# Mutations in a minibinder against a Methylococcaceae methyltransferase

The target is a methyltransferase from Methylococcaceae.

Target sequence: MLHTDILVLLYHFAKHSKGAVLEIGSYLGGATVAMGYGIIDSAQSTPFVTIEPGGSYPHHPWLPTYDILTDLKSNLKKWQIDAYVSLESGNSRDEAVVNSVKQKFENKGIGLLCIDADGEINEDFTIYSHLLNPGAYLVVDDYFCGELKAVPTRNAIDALVDNKKIECLGIYGWGTWVGRVLSN

Starting binder sequence: SDEKELRKLYVGIKKLGLDIAKFGDKEILEVMRSSTKNMIRRNSDNKKLVDKFVSLVDDKFDELLK

All structures and changes in binding described here are computational predictions, not measurements.

## D19->N and M32->N

The first mutant alters binder D19, which hydrogen-bonds to target Y137 and forms a salt bridge with R180, and binder M32, which rests against target L9 and Y172. The pair is predicted to diminish binding greatly, so the starting design remains the parent sequence. The mutant cannot be placed reliably on the target. Loss of the charge, the hydrophobic contact or both may be responsible.

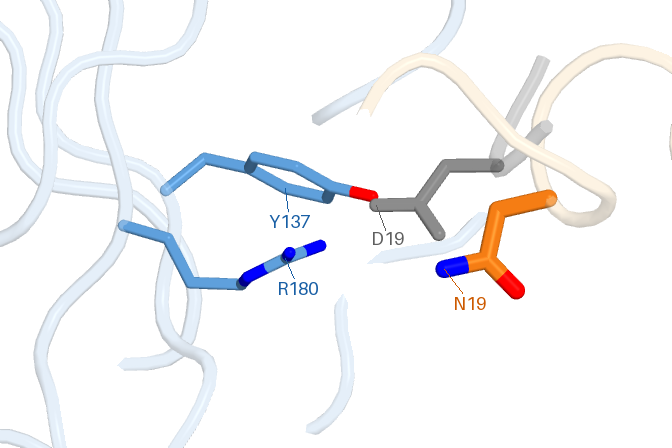
D19->N is overlaid on the parent's pose near target Y137 and R180, with the old side chain gray, the new one orange and target residues blue. In every panel, a dashed line is a polar contact in that particular model; the text follows the consensus of the predictions, so the two can differ.

## F23->Y

In the binder's first helix, F23 lies against target H12, F13 and H16. Tyrosine is expected to help greatly and enters the parent sequence. It keeps both histidine contacts but leaves F13. Its hydroxyl may suit these partly polar surroundings, although no new hydrogen bond appears to explain the gain.

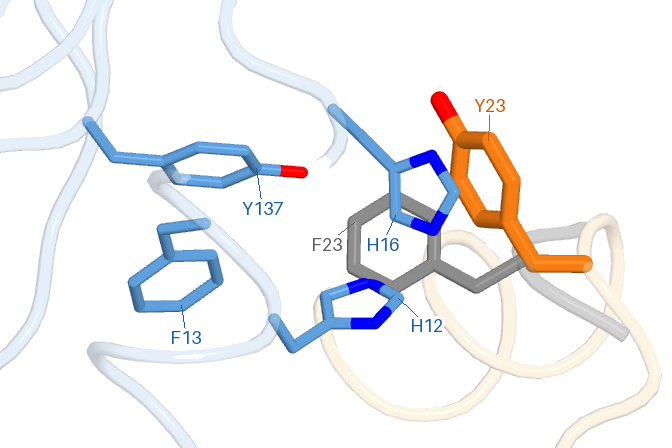
F23->Y is shown with target H12, F13, H16 and Y137.

## I20->V

Binder I20, a turn earlier, touches target H12. Shortening it to valine is predicted to boost binding, and the mutation is kept. V20 still touches H12, so the contacts offer no clear explanation; the smaller side chain may simply fit more easily.

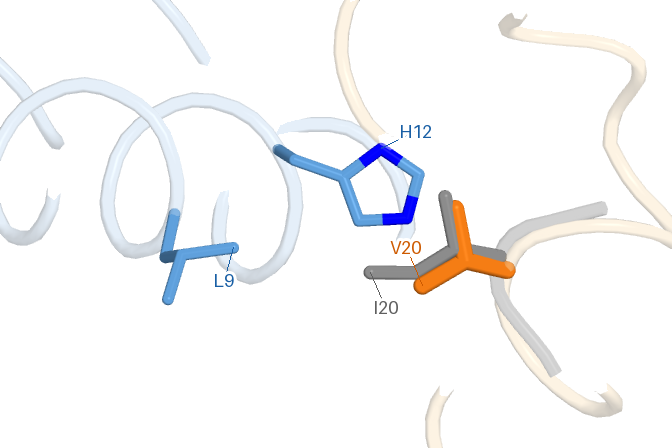
I20->V is shown beside target L9 and H12.

## I13->M and V31->N

Binder I13, in the first helix, grazes target L169, G170 and Y172, while V31, in the second, meets target D5 and V8. Together the mutations are expected to hurt, and neither is retained. M13 remains marginal, and N31 gains a hydrogen bond to D5 but loses V8. Nearby, binder I28 gains contacts while V20 and S35 lose some. The cost cannot be assigned to either mutation.

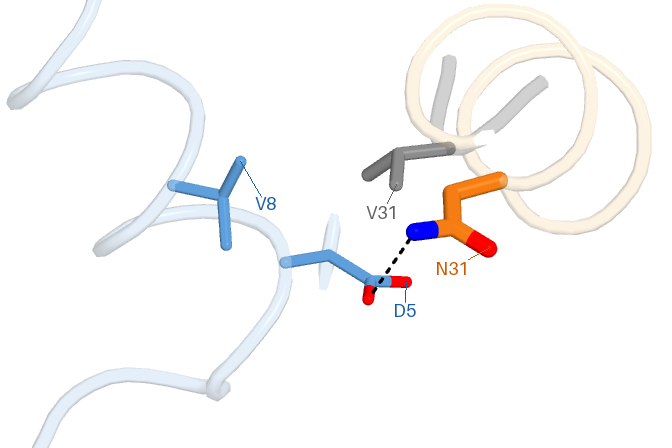
V31->N appears with target D5 and V8.

## I13->L and R42->E

This mutant changes the lightly engaged I13 along with R42, a second-helix residue that hydrogen-bonds to the backbone of target G173. Predicted binding diminishes sharply, and the parent sequence stands. L13 presses on target Y172, binder T36 loses that ring, and E42 has no lasting partner. Glutamate cannot donate arginine's hydrogen bond, but the leucine could equally be at fault.

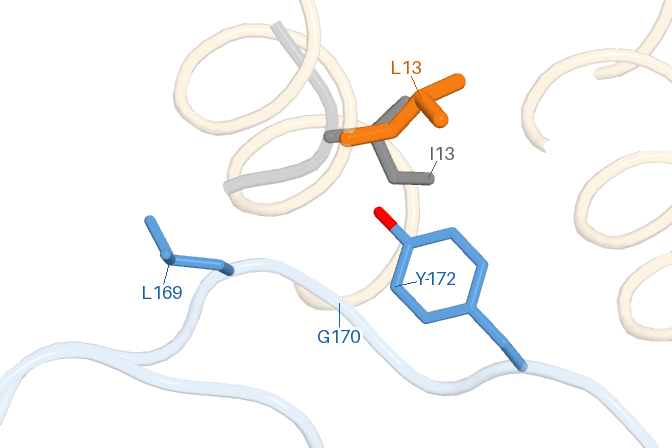
I13->L is drawn with target L169, G170 and Y172.

## D19->Q

Binder D19, the first-helix partner of target Y137 and R180, now changes alone. Glutamine is expected to hurt severely and is discarded. No dependable bound arrangement emerges, as in the mutant containing asparagine here. Both amides are neutral, which suggests that the negative charge facing R180 helps anchor the binder.

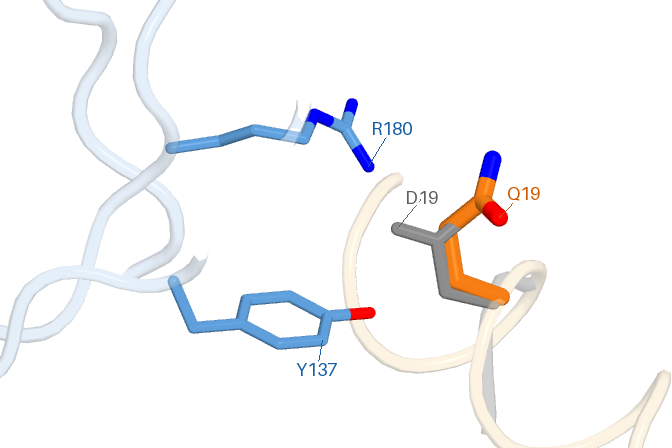
D19->Q is overlaid on the parent's pose beside target Y137 and R180.

## M32->V

From the binder's second helix, M32 spans target L9 and Y172. Valine is predicted to diminish binding strongly, so methionine stays. V32 touches Y172 but no longer L9, and binder L16 loses target Y137. Valine is probably too short to cover this hydrophobic patch.

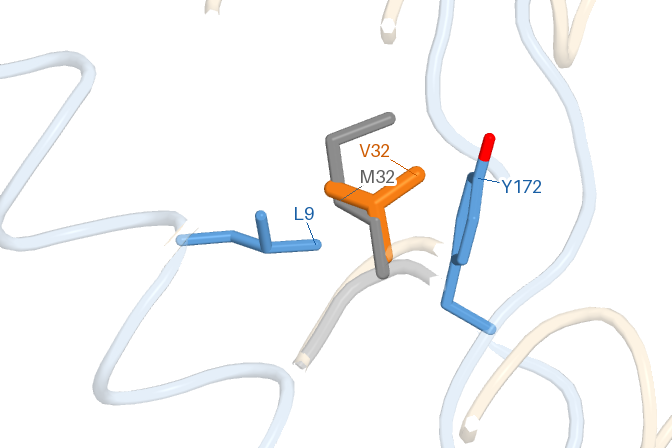
M32->V is shown with target L9 and Y172.

## L16->V

Binder L16, in the first helix, sits among target F13, Y137, L169 and Y172. Its replacement is expected to hurt greatly and is not adopted. V16 retains F13 and L169 but loses both tyrosines, and new contacts near the binder's N-terminus do not compensate. Leucine's extra reach likely fills a pocket that valine leaves partly empty.

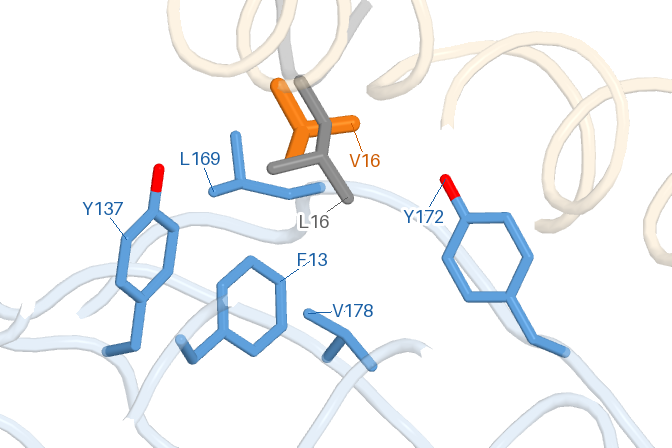
L16->V appears among target F13, Y137, L169, Y172 and V178.

## L9->I

Earlier in that helix, binder L9 lies on target strand residues G170 and I171. Isoleucine is predicted to diminish binding, leaving the parent sequence unchanged. I9 keeps I171 and trades G170 for target F144, while binder R42 gains target W174. Branching nearer the backbone may fit this strand less well.

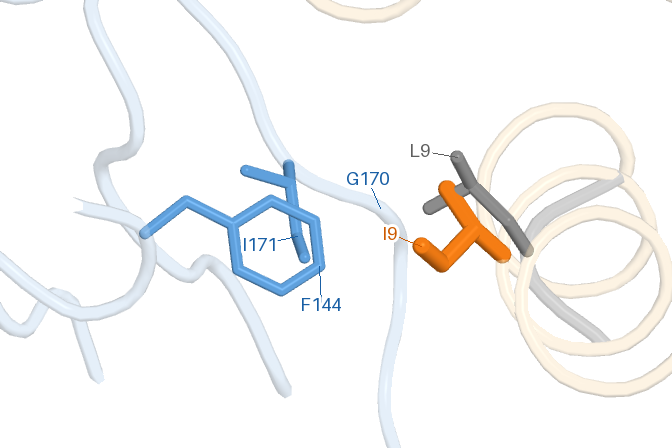
Binder L9->I is shown with target F144, G170 and I171.

## D25->N

D25 lies in the loop between the binder's first two helices and has no persistent target contact in the parent sequence. Asparagine is expected to hurt badly and is rejected. N25 also lacks a steady partner, so direct contacts do not explain the result. The lost charge may matter at longer range.

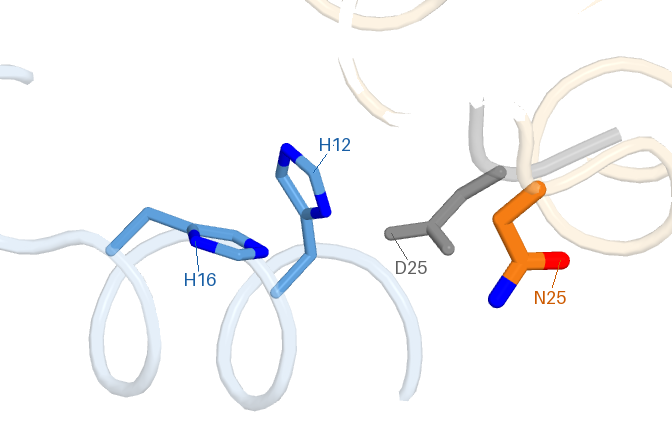
D25->N is drawn near target H12 and H16.

## I13->A and I28->V

Binder I13 brushes target L169, G170 and Y172, and I28, in the second helix, touches target H12. Trimming both is predicted to boost binding, and both mutations join the parent sequence. The smaller residues keep the same partners. Elsewhere, binder K8 gains target C168, while binder L9 and T36 lose target G170 and Y172, respectively. Relief of crowding is plausible, though neither mutation can be credited alone.

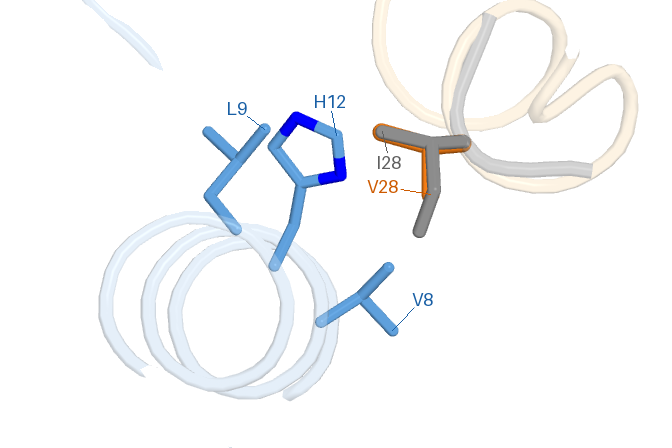
I28->V is shown with target V8, L9 and H12.

## A13->L

The binder's new A13 only skims target L169, G170 and Y172. With leucine in its place, predicted binding diminishes steeply, so alanine is retained. L13 bears directly on Y172, and binder K8 loses target C168. Bulk here may push the helix away from the target strand, consistent with the earlier mutants carrying methionine or leucine.

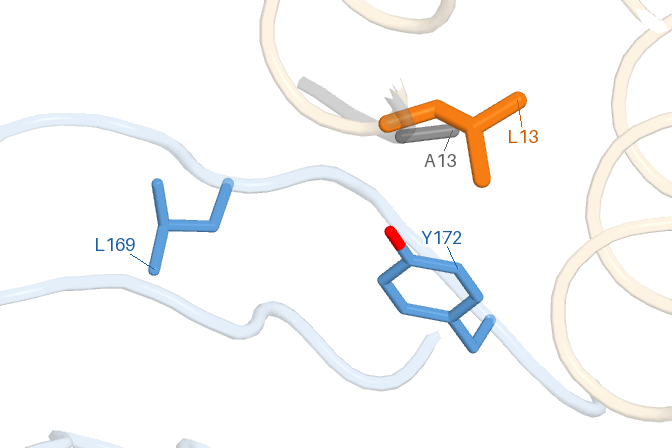
A13->L appears beside target L169 and Y172.

## R42->M

In the parent sequence, R42 now hydrogen-bonds to the backbone of target G173 and W174. Methionine is predicted to leave binding about the same and is not carried forward. M42 makes no stable target contact, so those bonds seem to add little, perhaps because water can replace them.

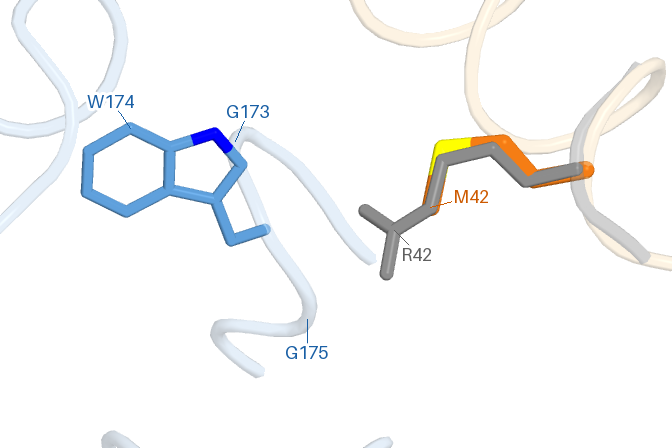
R42->M is shown with target G173, W174 and G175.

## V28->K and M39->N

On the binder's second helix, V28 touches target H12, and M39 lies against target F144, I171 and Y172. The combination is expected to hurt greatly and is set aside. K28 reaches target V8, Y11 and H12, while binder V31 loses V8. N39 keeps I171 and hydrogen-bonds to the target's G173 backbone but gives up both aromatic rings. Either the lost hydrophobic cover or the added charge could be the cause.

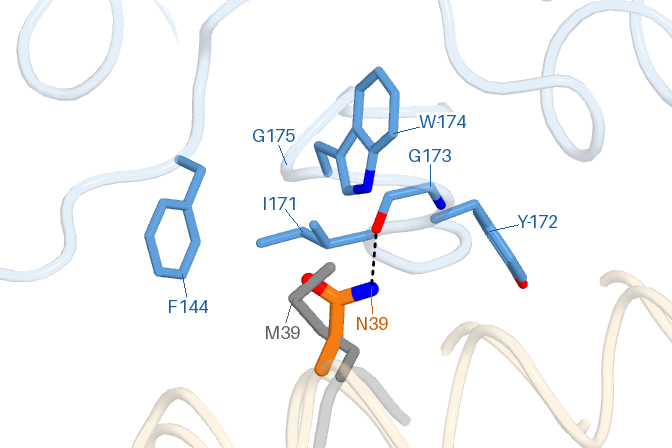
M39->N is drawn with target F144 and I171 through G175.

## D25->E and M32->I

Binder D25 makes only glancing contact with target H12, while M32 bridges target L9 and Y172. Little change in binding is predicted, and the parent sequence is kept. E25 hydrogen-bonds to target H12 and H16 and forms a salt bridge with target K15. I32 holds both of methionine's partners, unlike valine, although binder L16 loses target Y137. Each mutation may be tolerated, or a gain may offset a loss.

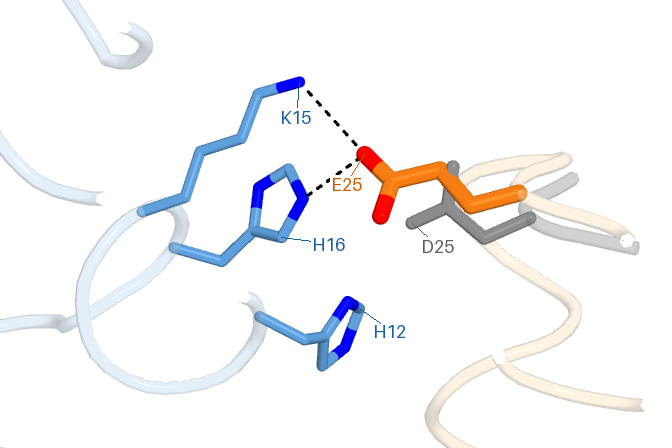
D25->E is shown with target H12, K15 and H16.

## E5->I and V31->T

Near the start of the binder's first helix, E5 just reaches target F144; binder V31 rests on target D5 and V8. The pair is expected neither to help nor to hurt appreciably and is not kept. I5 has no consistent target contact, and T31 preserves valine's partners, which probably explains the similar result.

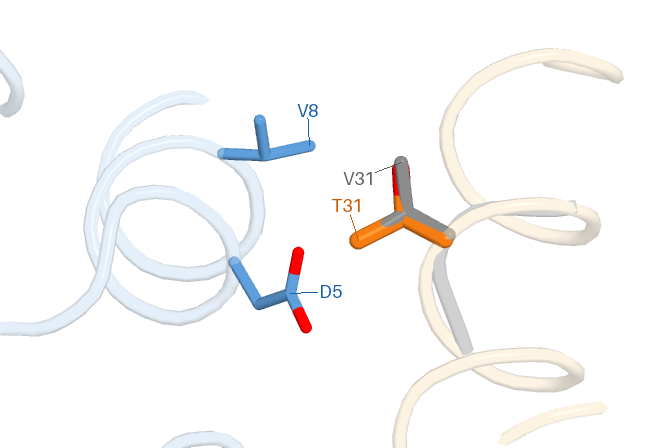
V31->T, from the double mutant, appears with target D5 and V8.

## V31->T

Here binder V31, against target D5 and V8, is mutated alone. Predicted binding is again essentially unchanged, and valine stays. Threonine keeps both contacts, likely because it resembles valine in shape. The comparison suggests that E5->I also has little effect.

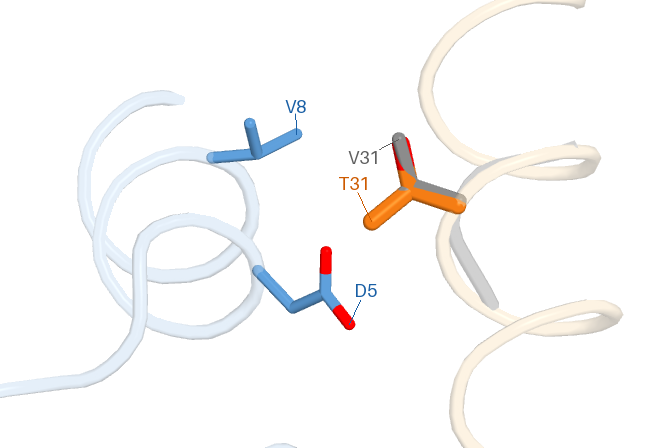
V31->T alone is shown with target D5 and V8.

## The final design and what the target favors

The best design carries I13->A, I20->V, F23->Y and I28->V, which together are predicted to boost binding greatly over the start, with a confidently modelled interface.

Final binder sequence: SDEKELRKLYVGAKKLGLDVAKYGDKEVLEVMRSSTKNMIRRNSDNKKLVDKFVSLVDDKFDELLK

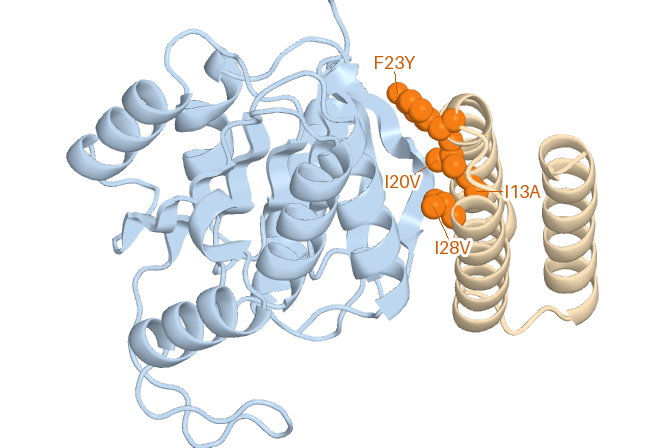
The final complex shows the target in pale blue and the binder in pale orange, with side chains that differ from the start as orange spheres.

The predictions favor a binder that covers the surface around target Y172 with hydrophobic side chains of sufficient reach: leucine at 16, methionine or possibly isoleucine at 32, and probably methionine at 39. Binder position 9 prefers leucine to isoleucine against target I171. Around this core, they favor aspartate at 19 facing target Y137 and R180, tyrosine at 23 against target H12 and H16, and an acidic residue at loop position 25.

Smaller residues appear to suit other binder positions, with alanine at 13, valine at 20 and, less certainly, valine at 28. Positions 5, 31 and 42 tolerate some substitution. The changes to avoid, according to the predictions, are leucine-sized bulk at 13, neutral amides at 19 or 25, and shortening 16 or 32 to valine.